Researcher: The starting design is an 83-residue minibinder against a DUF3232 domain-containing protein from Acetoanaerobium.

Target sequence: MKKENWATDFLTNLAKIYADDVDVLEIIEDTIDSYGNYVTYVYKMESLRSILKIKLEAEEYKDTVEEMDKTRTKIHNSAIASTKIINRMCESSEIPLFFQGNIEDRVEVAEFIRDIVVNVFQNRRI

Starting binder: MSEEERLKILTLILVYDMLRILLKMINALEKAIRYFREGGTDEEREEIIRMVDEILRMAEKHARDVEEYMREVREYAERLARQ

Here is the predicted structure of the unmutated complex.
């Protein structure tokens, strides 16, 4: 996937919109950093797929497991940062808030929240 | 709805989509780590491969969605810069 320039451009332009809001600018800066890491995570997923297709011996997996655990931790931190961005933006808009309690990174919770945001977006006739 | 509010909602959708993908990556990695540490069946390995394939398809769609949204954000930011 080759979208890091597009996402960075998107968030950089958003920072121009909120230039006078230090709290929002900090959140945007964290998002830019997280999005750069996201591209790395996609490459890690491609590597994981390749490794899984090869039937390696258990001892050959040791370094791979350590690398995966480090990646999982980094992705977890990026998910927390994304949740904080969503919460901050929901507080400054008319979208109902579901993140006021700092929701942890569970797939089912994120999918539920996405459905709510999309429904609000459609109902506001954007 | 103001143009600023519209851009906030579009940005929220972008960030929500990225969050969904990150959470699926965490789930796939947790299963993969358990598989490699504890061993597992070929069926479990194939399930993890299917999870990763889904993640990669979602990442490709997300990249296209970002491209579609970027024009609106850039145009608005340029108008503000001209004020």
């Amino acid at each position: 996937m080759k979208k890091e320039n597009w996402a960075t451009d998107f968030l950089t332009n958003l920072a121009k919109i909120y230039a006078d809001d230090v709290d929002v600018l900090e959140i945007i800066e964290d998002t830019i950093d997280s999005y750069g890491n996201y591209v790395t995570y996609v490459y890690k997923m491609e590597s994981l797929r390749s490794i899984l297709k090869i039937k390696l011996e258990a001892e050959e997996y040791k370094d791979t497991v350590e690398e995966m655990d480090k990646t999982r931790t980094k992705i977890h931190n990026s998910a927390i940062a994304s949740t904080k961005i969503i919460n901050r933006m929901c507080e400054s808009s008319e979208i109902p808030l579901f993140f006021q309690g700092n929701i942890e990174d569970r797939v089912e919770v994120a999918e539920f929240i996405r459905d709510i945001v999309v429904n609000v977006f459609q109902n506001r006739r954007i | 709805m103001s143009e600023e509010e519209r851009l906030k909602i579009l940005t929220l959708i972008l960030v929500y989509d990225m969050l969904r993908i990150l959470l699926k990556m965490i789930n796939a990695l947790e299963k993969a780590i358990r598989y490699f540490r504890e061993g597992g069946t070929d069926e479990e390995r194939e399930e993890i491969i299917r999870m990763v394939d889904e993640i990669l398809r979602m990442a490709e769609k997300h990249a296209r969605d970002v491209e579609e949204y970027m024009r609106e954000v850039r145009e608005y930011a340029e108008r503000l810069a001209r004020q």

How does it sit?

Modeller: Helix 1 runs along a largely hydrophobic surface, from target F121 past I86 and I75 to L52. Helix 2 returns beside it, covering target V42, W6, F10 and I17. All structures and outcomes here are computed rather than measured, and may be mistaken.

Researcher: Is binding preserved, improved or reduced following I33M+M70K in the binder?

Modeller: Improved, the prediction says. On helix 1, M33 keeps target M68 and D69 and also reaches V65. On helix 2, K70 lies against target F10 as well as W6. Long, flexible side chains may cover these patches better, though neither mutation is tested alone. Both carry forward.

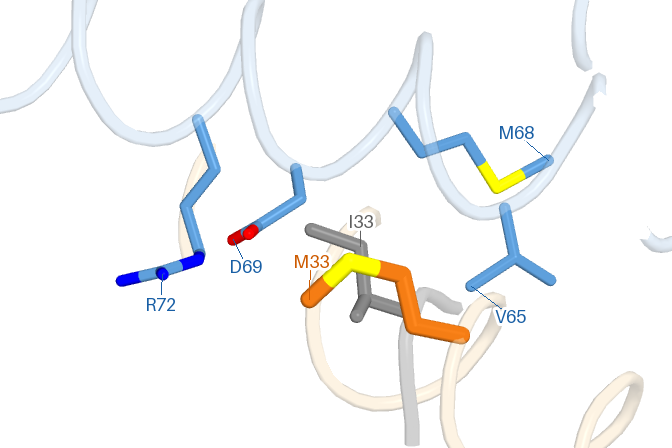
I33M beside target V65, M68, D69 and R72, with the old side chain gray, the new one orange and target residues blue. In every panel, a dashed line is a polar contact in that particular model; the description keeps to bonds found in a majority of the models.

Researcher: Weaker or stronger: the binder with R20L+A77P?

Modeller: Predicted weaker. L20 removes a positive charge near target R114 and touches E111, which looks harmless. But P77 loses alanine's contacts with target N13 and I17. Proline lacks the backbone hydrogen a helix needs, so disruption of helix 2 is the likelier cause.

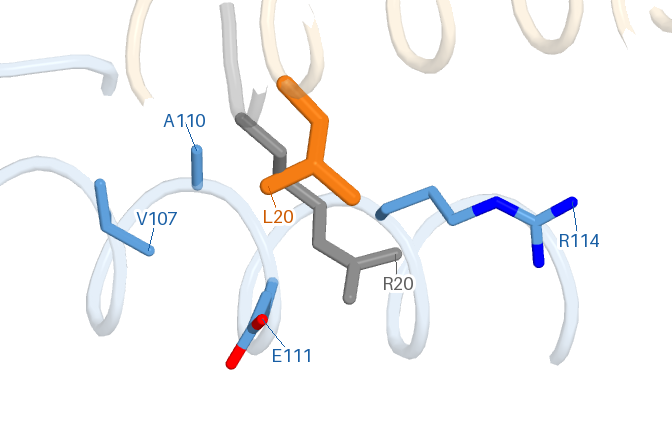
R20L with target V107, A110, E111 and R114.

Researcher: I only have budget for improvements. Does I26L+D53P qualify?

Modeller: It doesn't; predicted binding goes down. L26 keeps target I75 and H76 and adds R72. P53 gives up aspartate's salt bridge to target R49 and puts a proline inside helix 2, which probably matters more than exchanging leucine for isoleucine.

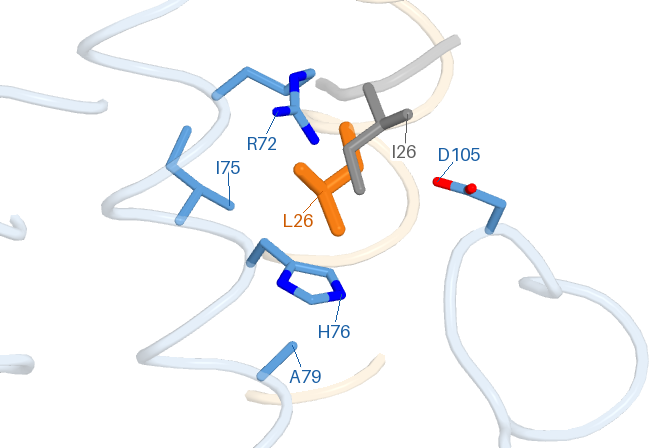
I26L with target R72, I75 and H76.

Researcher: Does binding get worse or better with L22I+F36M?

Modeller: Most likely neither. I22 trades target Y41 for Y38 while staying against I75, S78 and A79. M36 keeps target L52 and Y61 but swaps I51 and M68 for T64 and V65. Both sites remain hydrophobic, and the packing seems simply to shift.

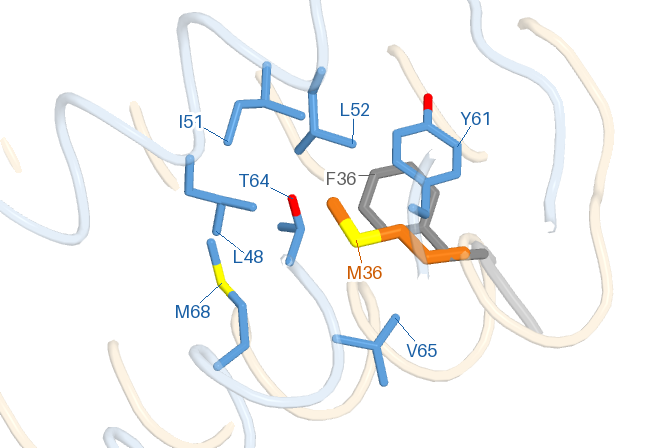
F36M with target I51, L52, Y61, T64, V65 and M68.

Researcher: Does L19W+L22R+M25T+I49V preserve, improve or reduce binding?

Modeller: It preserves it, as modelled. The larger W19 reaches target I86 and A110 and hydrogen-bonds to T83 and the A79 backbone. R22 loses target Y41, T25 loses V42, and V49 trades K53 for R49. Tryptophan's gains may offset those losses.

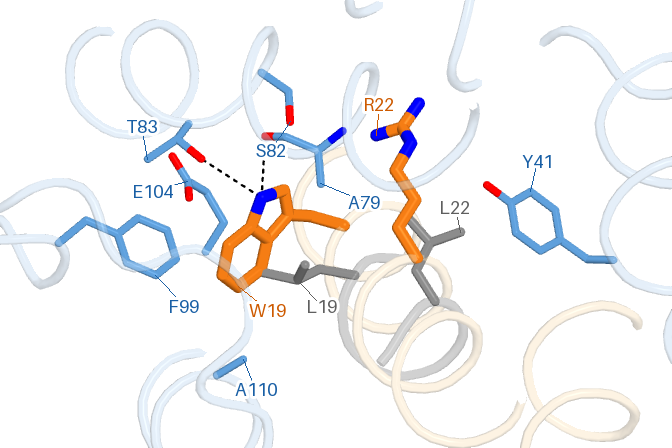
L19W and L22R with target Y41, A79, T83, F99 and A110.

Researcher: Weaker or stronger with I26M+V73T?

Modeller: Weaker, by prediction. M26 meets target I75 and H76, as isoleucine does. Binder V73 rests against target F10, N13 and L14, whereas T73 only grazes N13 and I17. Threonine is about the same size, so its hydroxyl probably suits this greasy patch poorly.

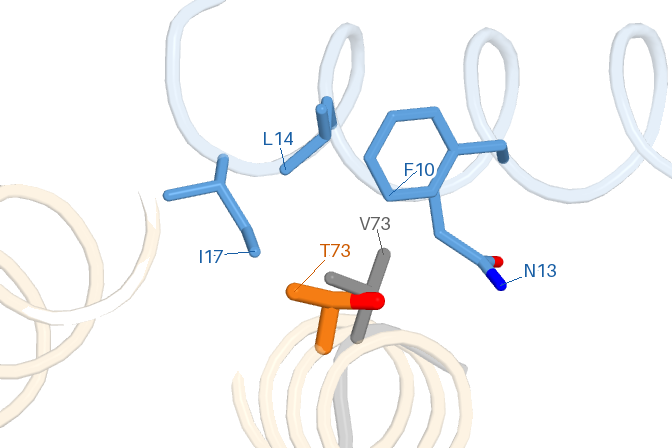
V73T with target F10, N13, L14 and I17.

Researcher: Does K8E+Y16I earn a place in my budget?

Modeller: It doesn't; predicted binding is flat. E8 hydrogen-bonds to target Y18 and S93 but loses lysine's packing on Y18, V24 and M89. I16 keeps target I86 and R114 and adds I113 and V117. The exchanges seem to balance, and we still carry only I33M+M70K.

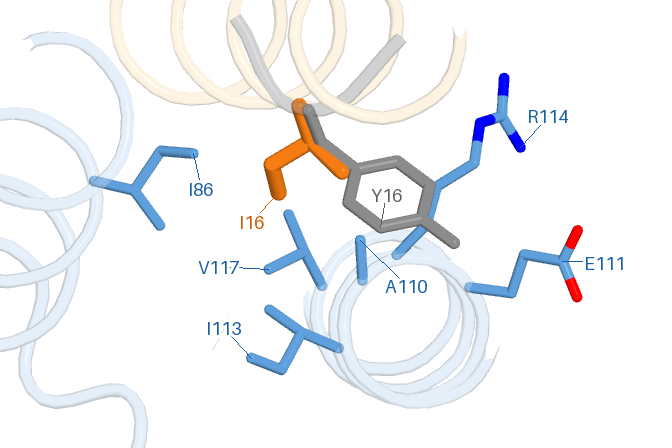
Y16I with target I86, I113, R114 and V117.

Researcher: Can you tell me whether binding gets worse or better with I9F+T11L+R20I+Y35F?

Modeller: Better, most likely. F9 extends beyond target F121 to F99, V117 and V120, and L11 adds target L14 and T31 to M89. I20 removes the like charge beside target R114 and nestles against A110, E111 and R114. F35, like the tyrosine, scarcely meets target L52. Fuller hydrophobic packing and less repulsion are plausible reasons, but the credit can't be divided. All four join the best design so far.

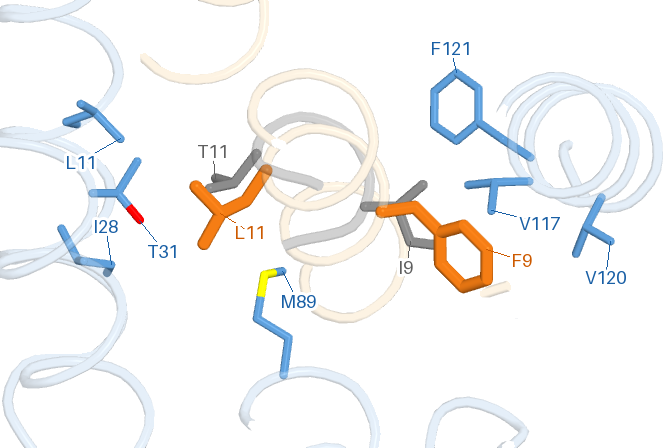
I9F and T11L with target T31, M89, V117, V120 and F121.

Researcher: Is binding preserved, improved or reduced following K8S+L12I+L19E+A32E?

Modeller: Reduced, in the prediction. S8 swaps packing on target Y18 for a hydrogen bond, and I12 loses target I86, F99 and V117. E19 hydrogen-bonds to target T83 but leaves A79, while E32 sits against target L52 and M68. Thinner packing and carboxylates in hydrophobic surroundings could both hurt.

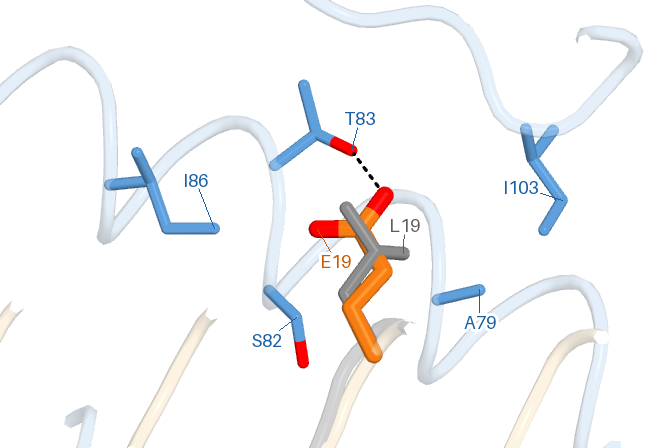
L19E with target A79, S82 and T83.

Researcher: Weaker or stronger with L23F+N27D?

Modeller: Neither, as computed. F23 spreads from target V107 to A79, F99 and R106. Where asparagine only brushes target V107, D27 forms a salt bridge with R106. However, binder K24 loses its bridge to target E111, which may cancel the gain.

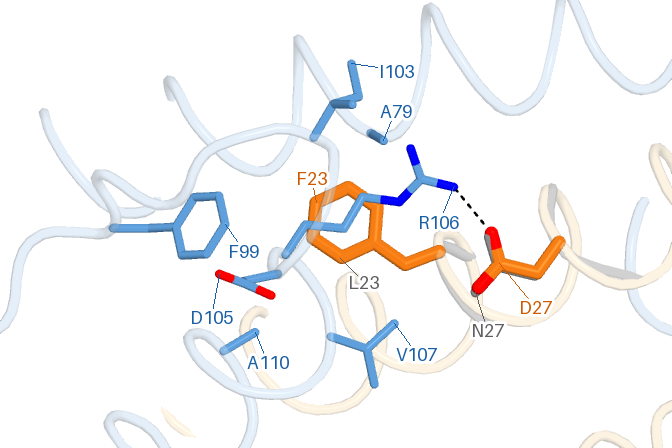
L23F and N27D with target A79, F99, R106 and V107.

Researcher: Does L7Y+L11K+L23S+I48L qualify for my budget?

Modeller: It doesn't; predicted binding falls sharply. Y7 loses leucine's hold on target L14 and I17. K11 leaves target T31 and M89 and brings a charge against F10 and L14. S23 hardly reaches target V107, while L48 still meets target L52. Giving up leucine packing at several sites at once probably explains the size of the drop.

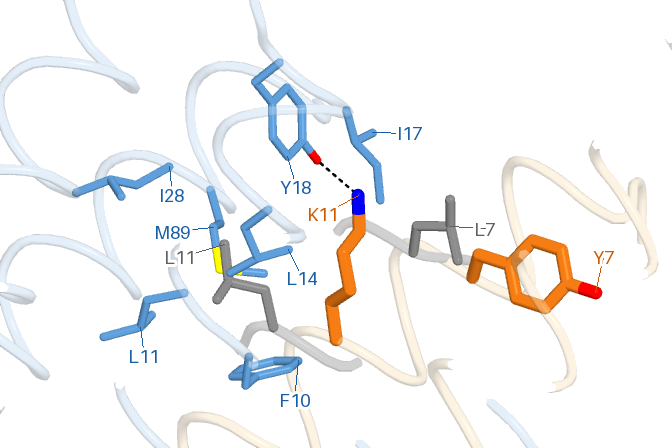
L11K and L7Y with target F10, L14, I17 and M89.

Researcher: Does binding get worse or better with L14M+A32I+L56T+A59V?

Modeller: Most likely neither. M14 adds target L11 to F10 and Y35, and I32 trades target L48 for L52. T56 drops leucine's contact with target E46, and V59 stays on target V42. The small gains and losses appear to even out.

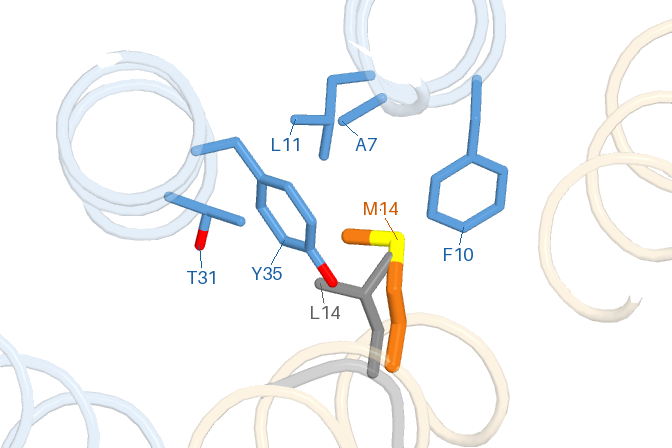
L14M with target F10, L11 and Y35.

Researcher: Preserved, improved or reduced following I13M+L14G+A63Q+Y76I?

Modeller: Predicted to be preserved. M13 trades target F121 for R114. G14 loses packing on target F10 and Y35, though its backbone hydrogen-bonds to Y35. Q63 stays on target W6, and I76 loses target I17. The contacts don't explain why these losses cost so little.

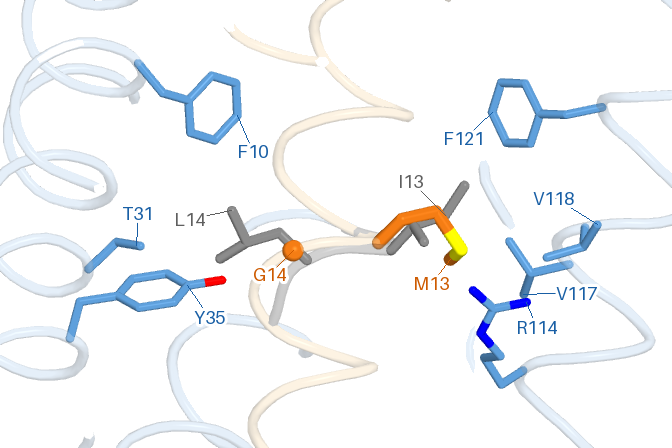
I13M and L14G with target F10, Y35, R114 and F121.

Researcher: Weaker or stronger with K8E+L22W+L23F+M25I?

Modeller: Much weaker, the prediction says. E8 only skims target Y18, and F23 gains contacts around target V107, but both appear in earlier neutral rounds. W22 trades target Y41 for Y38 and A79, while I25 loses target Y38, Y41 and V42. Position 25 takes a small threonine in another neutral round, so I suspect the combination: a bulky ring at 22 beside poorer packing at 25.

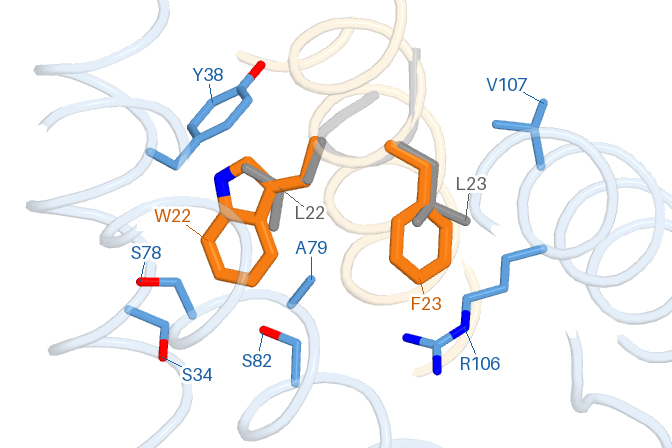
L22W and L23F with target Y38, S78, A79 and V107.

Researcher: Is E4V+K70I worth my budget?

Modeller: No; modelled binding is flat. V4 keeps both the packing and the backbone hydrogen bond with target Y18. I70 loses the salt bridge lysine now makes with target D9, but keeps D9 and F10 as neighbours and adds W6. Packing may be standing in for the charge pair.

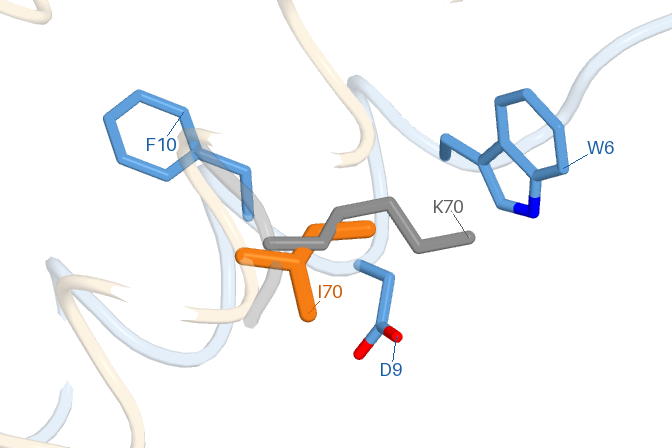
K70I with target W6, D9 and F10.

Researcher: Worse or better with V73E+R74K?

Modeller: Worse, most likely. E73 forms a salt bridge with target K16 but abandons F10, N13 and L14, and K74 loses arginine's bridge to target D9. As with threonine, a polar residue at 73 leaves the patch valine covers, which suggests that this packing matters.

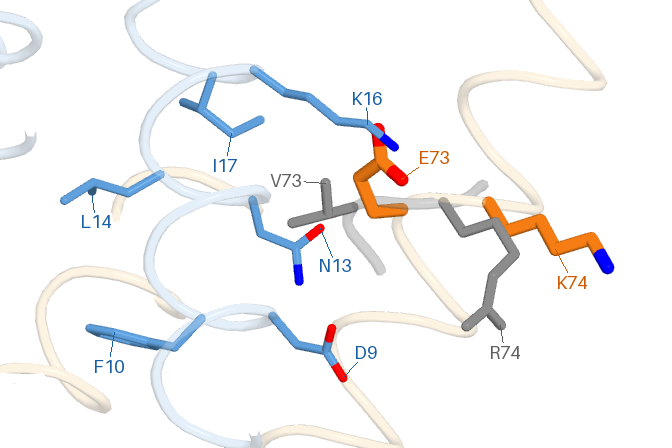
V73E and R74K with target D9, F10, L14 and K16.

Researcher: Is binding preserved, improved or reduced following K8H+I48A?

Modeller: Preserved, as predicted. H8 keeps target Y18 and adds I95, and even the small A48 still touches target L52. Neither position seems to depend on its original side chain.

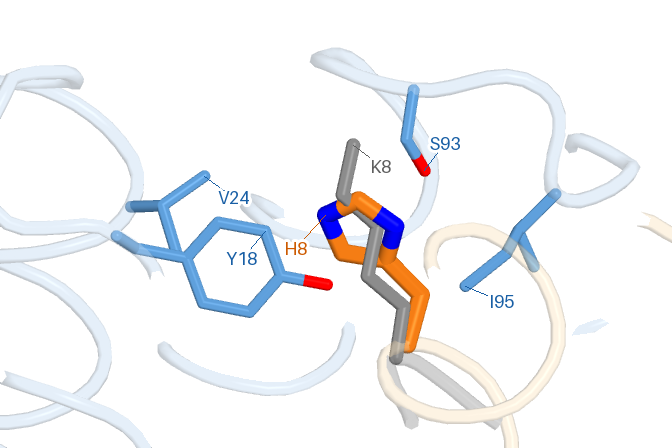
K8H with target Y18 and I95.

Researcher: Weaker or stronger with R6Q+M25K?

Modeller: Predicted weaker. Q6 keeps target F121 and adds a hydrogen bond to R125. K25 hydrogen-bonds to the backbone of target Y41 but loses Y38 and V42, and nearby binder L29 comes off target M45. Placing a charge in this hydrophobic pocket is the likelier cost.

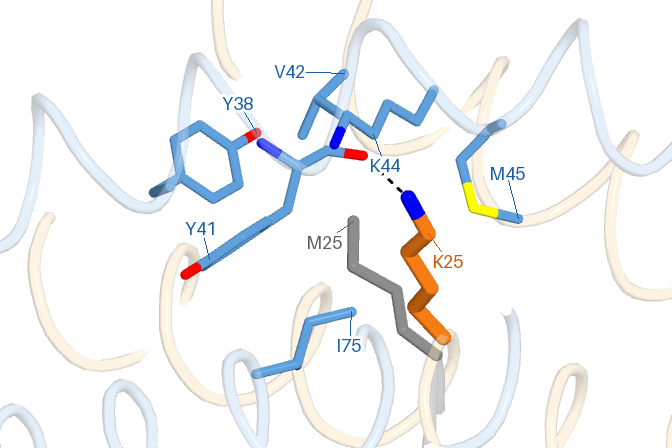
M25K with target Y38, Y41, V42, M45 and I75.

Researcher: Which design comes out best overall?

Modeller: The one carrying I9F+T11L+R20I+I33M+Y35F+M70K. It is predicted to bind better than the start, with a confidently modelled interface.

Final binder: MSEEERLKFLLLILVYDMLIILLKMINALEKAMRFFREGGTDEEREEIIRMVDEILRMAEKHARDVEEYKREVREYAERLARQ

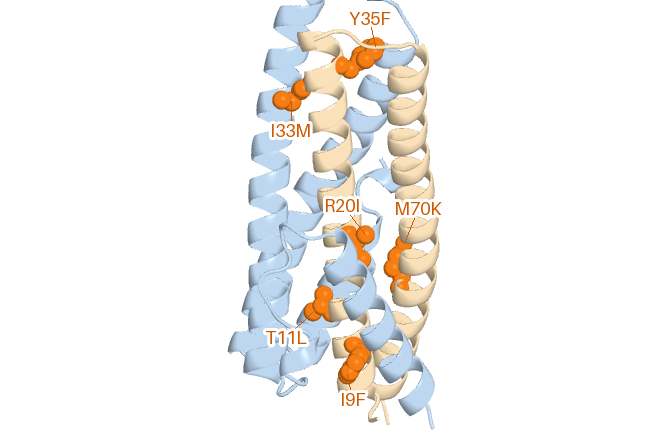
The final complex, with the target pale blue, the binder pale orange and side chains that differ from the start as orange spheres.

Researcher: What does this target want from a binder?

Modeller: The predictions favor a long hydrophobic face on helix 1. That means an aromatic at binder position 9 against target F99 and F121, leucines at 7, 11 and 12 against the target's L14, I17, I86 and M89, and an uncharged aliphatic at 20 beside target R114. Farther along, they favor methionine at 25 between target Y38 and I75, and at 33 by target M68. On helix 2, valine at 73 suits target F10 and L14. The binder's D17, K24, D53 and R74 add salt bridges to target R114, E111, R49 and D9.

Binder positions 4, 8, 14, 48 and 70 look tolerant. The predictions disfavor proline in helix 2, polar residues at 73, charges at 11, 19 or 25, and tryptophan at 22 paired with isoleucine at 25. Each preference is inferred from mutations made in groups, but a recurring lesson is that a new hydrogen bond or salt bridge often fails to repay lost hydrophobic packing.